Tuning an antibody Fv against an enterococcal DUF1540 protein

The starting design was an antibody Fv, a paired heavy and light variable domain, modelled against a DUF1540 domain-containing protein from Enterococcus. Every structure and effect described here was computed, and none was measured.

Target sequence: MAIYYFNKKTDARGNHEVHVISCTHCPEDALFIGVFSTCEEALHKASTTHTSKSFDGCRYCCKDCHNG

Starting design: VH: QVQLVQSGAEVKKPGASVKVSCKASGYTNTVQQISWVRQAPGQGIEWMGWIFDLGGSKNYAQKVQGRVTMTTDRSTSTAYMDLRSLRSDDTAVYYCARKFYDILPDGRLKIPDDVWGQGTTVTVSS VL: DVVMTQSPLSLPVTLGQPASISCRSSQSLLDDNGNTYLNWFQQRPGQSPRRLIYKVSNRSSGVPDRFSGSGSGTDFTLKISRVEAEDVGFYYCMQSFGESYTFGGGTKVEIK

Predicted starting complex, target first:
Amino acid sequence: MAIYYFNKKTDARGNHEVHVISCTHCPEDALFIGVFSTCEEALHKASTTHTSKSFDGCRYCCKDCHNG
Amino acid sequence: QVQLVQSGAEVKKPGASVKVSCKASGYTNTVQQISWVRQAPGQGIEWMGWIFDLGGSKNYAQKVQGRVTMTTDRSTSTAYMDLRSLRSDDTAVYYCARKFYDILPDGRLKIPDDVWGQGTTVTVSS
Amino acid sequence: DVVMTQSPLSLPVTLGQPASISCRSSQSLLDDNGNTYLNWFQQRPGQSPRRLIYKVSNRSSGVPDRFSGSGSGTDFTLKISRVEAEDVGFYYCMQSFGESYTFGGGTKVEIK
Repeated sequence: MAIYYFNKKTDARGNHEVHVISCTHCPEDALFIGVFSTCEEALHKASTTHTSKSFDGCRYCCKDCHNG
Repeated sequence: QVQLVQSGAEVKKPGASVKVSCKASGYTNTVQQISWVRQAPGQGIEWMGWIFDLGGSKNYAQKVQGRVTMTTDRSTSTAYMDLRSLRSDDTAVYYCARKFYDILPDGRLKIPDDVWGQGTTVTVSS
Repeated sequence: DVVMTQSPLSLPVTLGQPASISCRSSQSLLDDNGNTYLNWFQQRPGQSPRRLIYKVSNRSSGVPDRFSGSGSGTDFTLKISRVEAEDVGFYYCMQSFGESYTFGGGTKVEIK
């Protein structure tokens, strides 16, 4: 289980990056998602909560969920 | 205003173990990252590892991998660093530092500055 | 591990004058999002370390504006615009790019 959050700012592709709290590449402006076992769960929660936003996993801490 | 109080000085023989505690006093928030460093006499600072008090995430420096265990107890706001198989070159002042991650009512994650403990002197000698 | 090299090892300074400390990393501390993970710490005599600067140039809360950080990639500088008596002590750079952190060897600042 880990705490997940997303960057309030979007990346170049228009996606909000999702991170675990232990990620050293922490954004300056972050929004809490919840506590999950996998980044897939966190992305699902973020997407269903924020239906107007697009999400991608951080390439460093959420590799299995990173597409950009 | 949070203060970190560490356990007292320890004198140990080679091969023994030491467990240093780090207790937060005052108000603490939902998630904490606890880092441990040490400083041998007359030398610089060496990072030993970090642990999160929620979710169980942790990482140890390679030099102490296999000899160190870091744990937390959220109910007492106390973090522990257990160093086993002590050697004379483990003689140092051990510091804890904590980052307190605040989750604001609007969901923003506020990252505060570090708060540091006063240090714990561990002496390993025959 | 990333090696952090500081210079000078000892820096005698005159009160009211500027001081400058250099730090070099063995690899770039820059990530894909444009952030650089270089920190500066101060340790006054007999005290615990304290973070002064994070992400190259951002001062931690309560740090006087006479402290400033600069640099990019692998080369970084901490400056004190006008040294005060309370600035005596050791200064360390530290990289937090990866999950394993490393400190520089330290620079002793003392009043001459």

Binder residues carry H: or L: for the heavy or light chain, and target residues have no prefix. Numbering is sequential along each chain and follows no antibody scheme.

The heavy chain covered a largely hydrophobic surface. H:V31, H:F52, H:L54 and H:Y101 gathered around I3 and I21, with H:W50 and H:F52 against S22. CDR-H3 ran alongside a target strand, making backbone hydrogen bonds from H:G107 to F32 and from H:L109 to A30, while H:R108 lay against L31. The light chain met more polar loops: L:D31, L:Y37, L:F97 and L:Y101 surrounded T24 and H25, and L:D32 reached R59 and Y60.

A script chose the substitutions. Each variant was built on, and compared with, the best design so far, called the reference.

1. L:F97Y/L:Y101N changed two aromatics in CDR-L3. L:F97 had rested against H25 and hydrogen-bonded through its backbone to T24 and H25, while L:Y101 had leaned on T24. Predicted affinity was essentially unchanged, and the starting design remained the reference. The tyrosine at L:97 kept the old contacts and added a hydrogen bond to Y60, whereas the asparagine had no lasting contact. The gain and loss may have cancelled, or both may have mattered little.

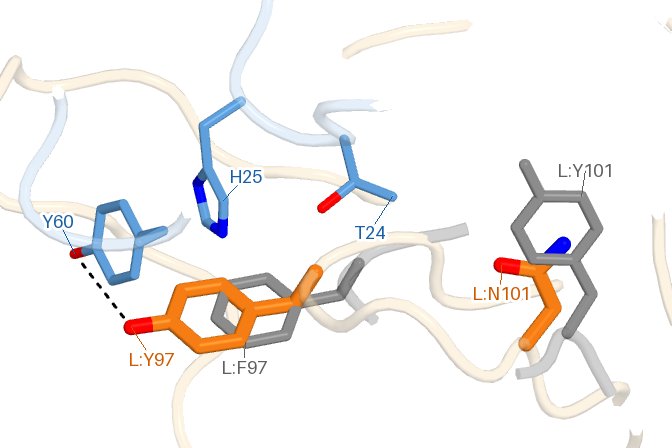
L:F97Y/L:Y101N near T24, H25 and Y60, with old side chains in gray, new ones in orange and target residues in blue. The close-ups each come from a single predicted structure, whose polar contacts are dashed; the text follows the consensus of the predictions, so the two can differ.

2. H:L54F replaced a CDR-H2 leucine that had touched I3. The variant came out ahead in the prediction and became the reference. The phenylalanine reached A2 and V35 as well as I3, suggesting that the broader ring covered hydrophobic strand surface that leucine had left open. Elsewhere, H:S57 gained a hydrogen bond to S22, while L:D32 lost its hydrogen bonding to Y60 and L:Y37 drew away from T24.

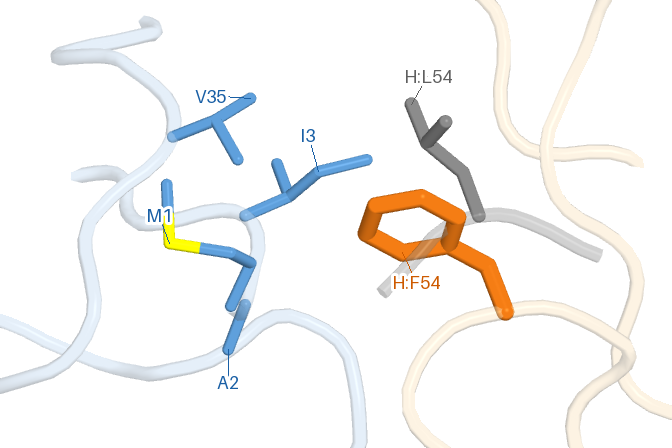
H:L54F with target residues M1, A2, I3 and V35.

3. L:N33K/L:F97K put lysines into CDR-L1 and CDR-L3. In the reference, L:N33 hydrogen-bonded to E17, and L:F97 held its place by T24 and H25. Predicted affinity decreased sharply, and the pair was dropped. L:K33 formed a salt bridge with E17 but also sat near the like charge of R59, against which L:D32 no longer packed. L:K97 only grazed T24 and H25, without the earlier backbone hydrogen bonds. Charge repulsion and a loosened hold on H25 could both have contributed.

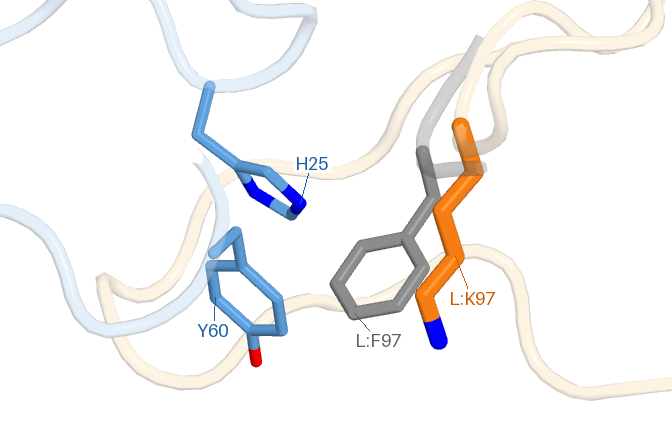
L:F97K with target residues H25 and Y60.

4. H:I111L/L:N33F altered a CDR-H3 isoleucine that had brushed C26 and P27, along with the asparagine bonded to E17. The combination was expected to hurt and was not kept. The leucine skimmed only P27, while the phenylalanine lay against E17, H19, C58 and Y60. Setting a nonpolar ring beside a carboxylate, in place of a hydrogen-bond partner, may have cost more than the wider contact returned, though the heavy-chain change could share the blame.

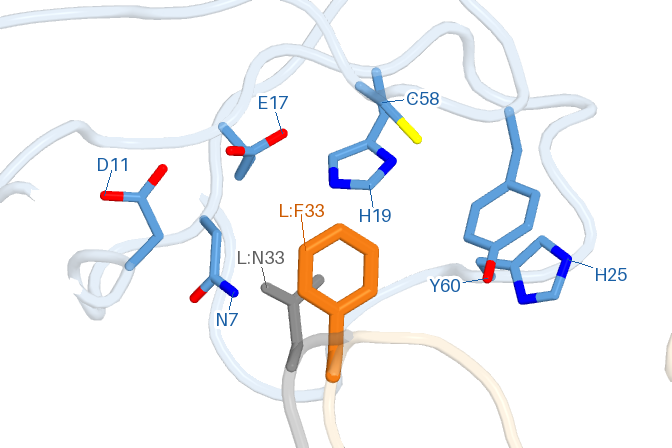
L:N33F among target residues including E17, H19, C58 and Y60.

5. L:G98S/L:Y101D changed two CDR-L3 residues that had only marginal contact with T24 in the reference. The variant came out level in the prediction, so the reference stood. The serine remained at the fringe of T24, the aspartate found no stable partner, and the H:S57 hydrogen bond to S22 disappeared. As in variant 1, the tyrosine at L:101 appeared dispensable.

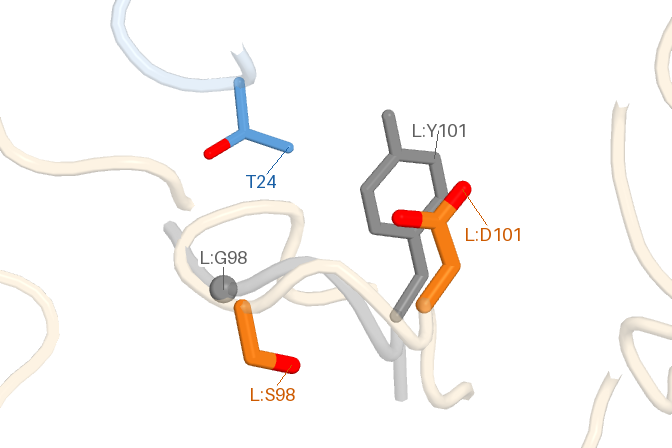
L:G98S/L:Y101D with target residue T24.

6. H:L109N replaced the CDR-H3 leucine that had nestled against Y5 and A30 and paired its backbone with A30. This substitution was expected to reduce affinity and was discarded. The asparagine managed only a glancing contact with E28, and the backbone bond from H:G107 to F32 vanished along with the one to A30. L:K55 also lost a hydrogen bond to the C26 backbone, and L:F97 its bond to T24. New backbone hydrogen bonds from H:D102 to Y5 and L:G98 to T24 did not compensate. The leucine probably served as a hydrophobic anchor that held the loop against the strand.

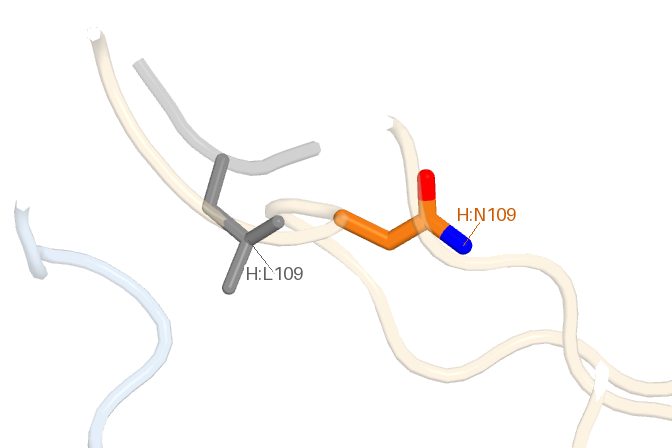
H:L109N, with the old binder overlaid on the new pose and no target residue near enough to draw.

7. H:D106I/L:D32S removed two aspartates. H:D106 in CDR-H3 had scarcely reached L31, whereas L:D32 in CDR-L1 had lain against R59 in a salt bridge. The variant came out behind in the prediction and was set aside. The isoleucine made no persistent contact, and the serine only brushed R59 and Y60. H:R108 gained a salt bridge with D29, while L:K55 lost its bond to C26. Leaving R59 without its acidic partner was the likeliest cost, although neither substitution was tried alone.

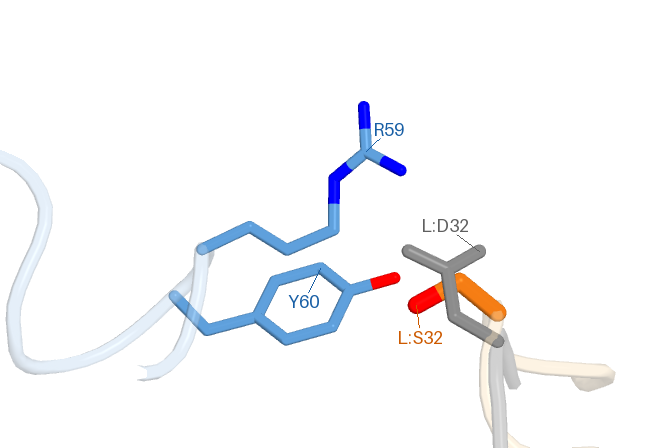
L:D32S with target residues R59 and Y60.

8. L:G98E gave a side chain to the CDR-L3 glycine at the edge of T24. Predicted affinity increased, and this variant became the reference. The glutamate itself hardly engaged T24, but its neighbour L:E99 now settled against that residue. The benefit may have been indirect, through a shift in the loop. Serine here had brought no gain in the paired variant 5, so simply replacing glycine may not have been enough.

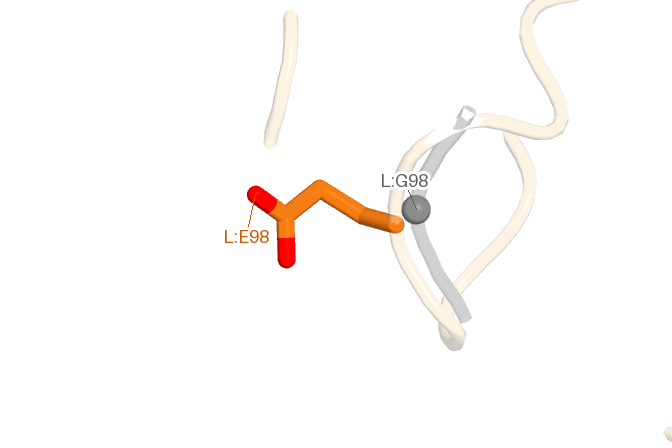
L:G98E, with no target residue close enough to be shown.

9. H:S57P replaced the CDR-H2 serine that had hydrogen-bonded to S22. Predicted affinity decreased, and the serine stayed. Proline, which has no hydroxyl and restricts the backbone, made only faint contact with S22. The missing bond was an incomplete explanation, since variant 5 had lost it without a net penalty. The cost may have come from losing the bond with no close contact in its place.

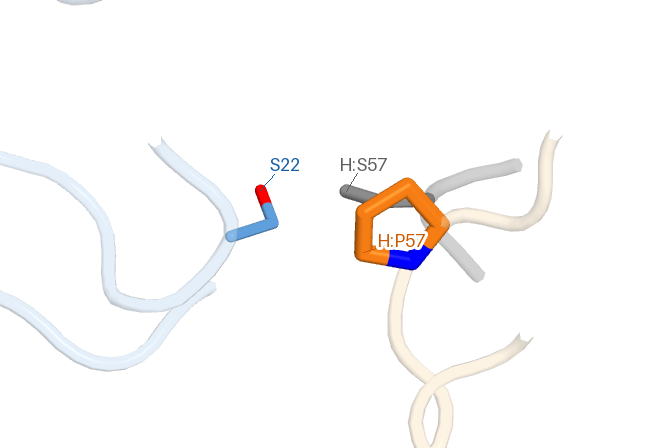
H:S57P with target residue S22.

10. H:D102F/H:P112S changed two CDR-H3 residues, neither of which had been in regular contact with the target. The pair was expected to enhance affinity and was carried forward in the new reference. The new residues made no lasting contact either, so the contacts did not explain the gain. Removing a charge and a proline might have altered how the loop sat, but neither substitution could be credited individually.

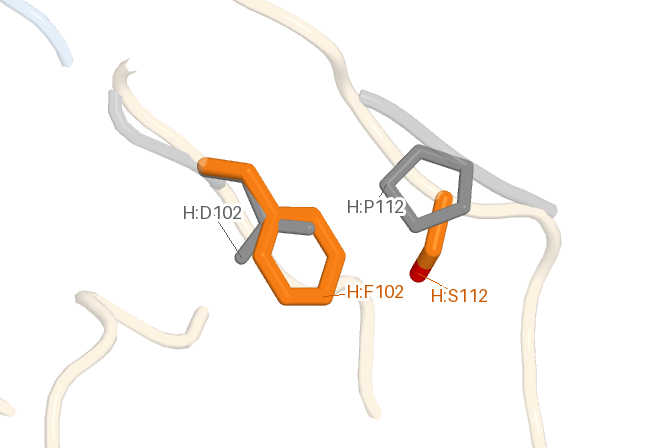
H:D102F/H:P112S, with no target residue within drawing range.

11. H:N29D introduced a negative charge in CDR-H1, where the asparagine had no consistent target partner. Predicted affinity held about steady, and the substitution was not adopted. The similarly sized aspartate also stayed clear of the target, which probably left its charge little to act on.

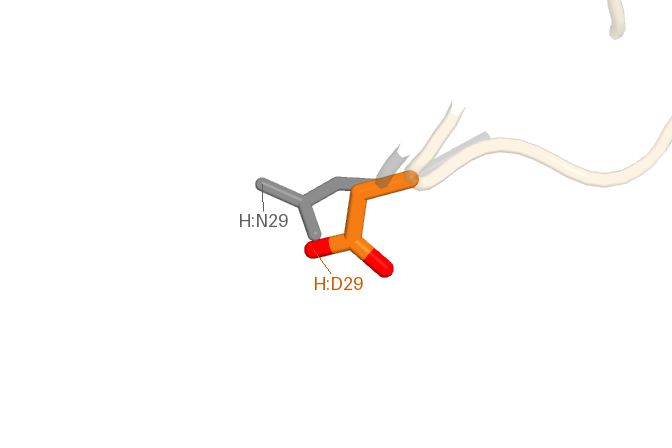
H:N29D, with no target residue near enough to appear.

12. H:S57P was tried again, now on the reference containing H:D102F/H:P112S, where the serine still hydrogen-bonded to S22. This time it came out even in the prediction, and the reference was retained. The proline sat properly against S22, and that closer fit may have offset the missing bond. The effect of the same substitution thus seemed to depend on the surrounding design.

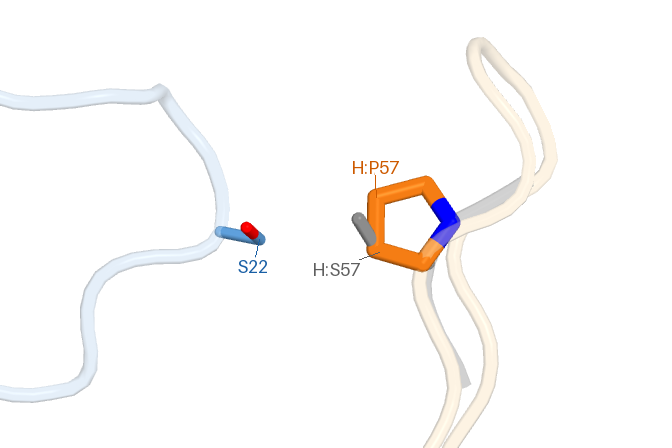
H:S57P beside target residue S22.

13. L:V56L lengthened a CDR-L2 side chain that had not engaged the target. It was expected neither to help nor to hurt, and was left out. The leucine found no regular contact either, so the extra carbon apparently added nothing to the interface.

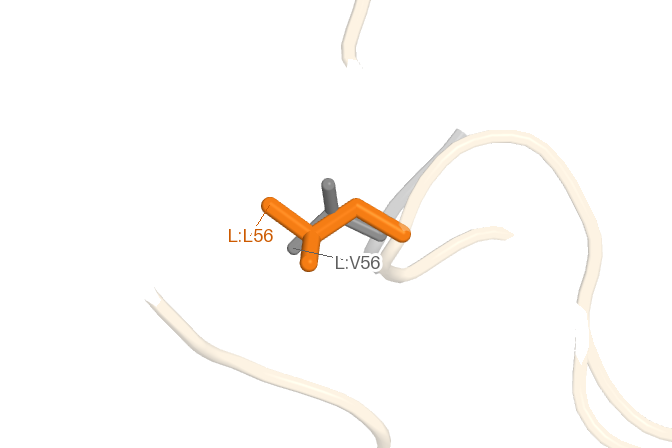
L:V56L, with no target residue close enough to draw.

14. H:Q33E swapped a CDR-H1 glutamine with no lasting target contact for its acidic counterpart. Predicted affinity hardly moved, and the glutamine was kept. The glutamate gained no partner on the target, consistent with the indifference to added charge at H:29.

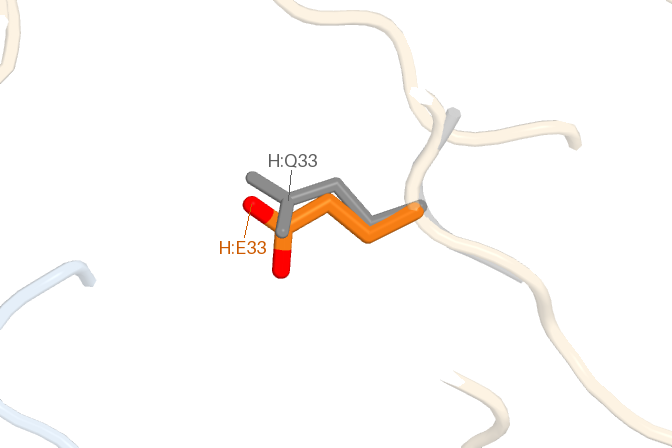
H:Q33E, shown without target residues because none lay close enough.

15. H:L109F/L:S100P enlarged the leucine seated against Y5 and A30 and replaced a CDR-L3 serine that had no stable target contact. The variant came out behind in the prediction and was not retained. The phenylalanine preserved the contacts with Y5 and A30, including the backbone bond, and also reached I3, I21 and F32. The proline stayed off the target. H:W50 met S22, L:D32 bonded to Y60 and L:Y101 met T24, but H:V31 lost I21 and H:S57 its bond to S22. The ring may have crowded its neighbours, though the proline could also have contributed.

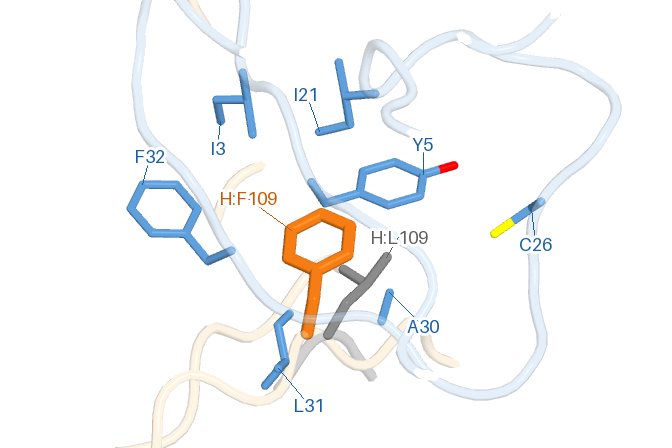
H:L109F among target residues including I3, Y5, I21, A30 and F32.

16. H:I103M changed a CDR-H3 isoleucine that had rested against F32. The two designs were roughly tied in the prediction, so the isoleucine remained. Methionine kept the F32 contact, while L:K55 lost its bond to the C26 backbone. Either a branched or a flexible hydrophobic side chain seemed to suit this aromatic partner.

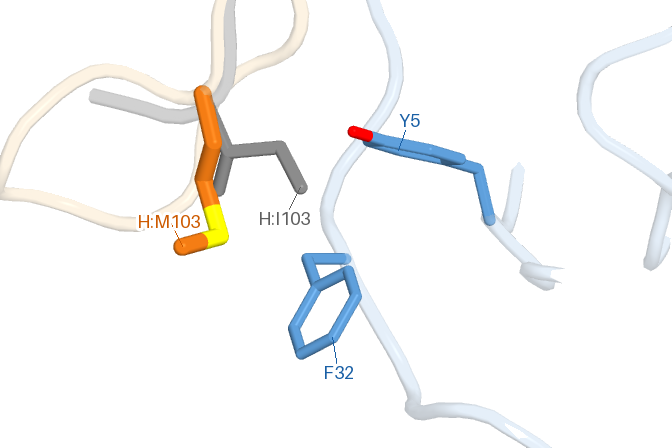
H:I103M with target residues Y5 and F32.

17. H:Y101F removed the hydroxyl from the CDR-H3 tyrosine that had lain against I21. No appreciable change in affinity was predicted, and the reference stood. Phenylalanine made the same contact, suggesting that the ring did the work against this nonpolar side chain.

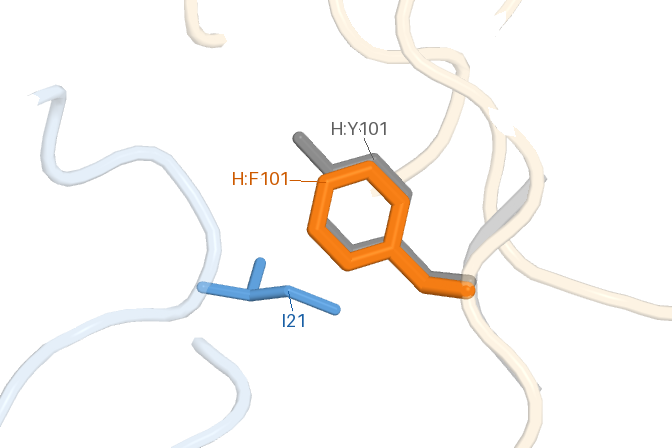
H:Y101F with target residue I21.

18. H:L109F/L:E99L combined a change to the leucine at Y5 and A30 with one to the CDR-L3 glutamate resting on T24. The pair was expected to reduce affinity and was dropped. L:L99 still touched T24. The phenylalanine contacted I3, Y5, I21 and F32 and kept the backbone bond to A30, though it no longer packed against that residue. Again H:W50 met S22 and H:S57 lost its hydrogen bond. A similar result with a different partner substitution pointed to the ring being too bulky here, although H:L109F was never tested alone.

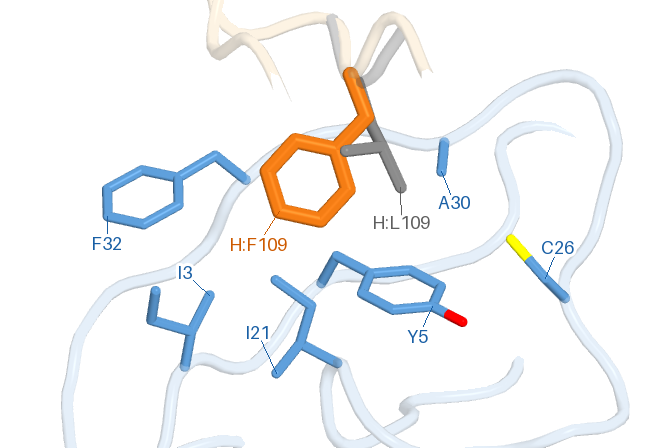
H:L109F with target residues I3, Y5, I21, C26, A30 and F32.

The best design overall was variant 10, carrying H:L54F/H:D102F/H:P112S/L:G98E. It came out far ahead of the starting design in the prediction, and its interface was modelled with confidence.

Final design: VH: QVQLVQSGAEVKKPGASVKVSCKASGYTNTVQQISWVRQAPGQGIEWMGWIFDFGGSKNYAQKVQGRVTMTTDRSTSTAYMDLRSLRSDDTAVYYCARKFYFILPDGRLKISDDVWGQGTTVTVSS VL: DVVMTQSPLSLPVTLGQPASISCRSSQSLLDDNGNTYLNWFQQRPGQSPRRLIYKVSNRSSGVPDRFSGSGSGTDFTLKISRVEAEDVGFYYCMQSFEESYTFGGGTKVEIK

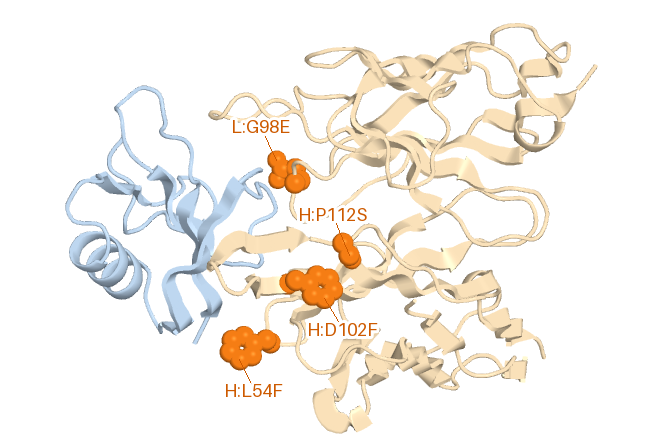
The whole final complex, with the target in pale blue, the binder in pale orange and side chains that differ from the start as orange spheres.

For this target, the predictions favored well-fitted hydrophobic side chains on the heavy chain. H:54 did better with phenylalanine spanning A2, I3 and V35. H:109 did best with leucine against Y5 and A30, with the CDR-H3 backbone paired to A30 and F32. Either tyrosine or phenylalanine at H:101 served against I21, and either isoleucine or methionine at H:103 against F32. At H:57, serine bonded to S22 was the safer choice over proline.

On the light chain, the predictions favored keeping an acid at L:32 for R59, a neutral hydrogen-bond partner at L:33 for E17 and an aromatic at L:97 for H25, although this evidence came from paired substitutions. L:D31, which also held H25, was never varied. Glutamate at L:98 and the H:F102/H:S112 pair were favored despite making little or no direct contact.

The predictions argued against asparagine at H:109, and probably against phenylalanine there too, as well as against positive charge near R59 or the loss of its salt bridge. Touching more of the target was not enough in itself: phenylalanine widened the contact at H:54, H:109 and L:33, but only at H:54 did the design come out ahead in the prediction.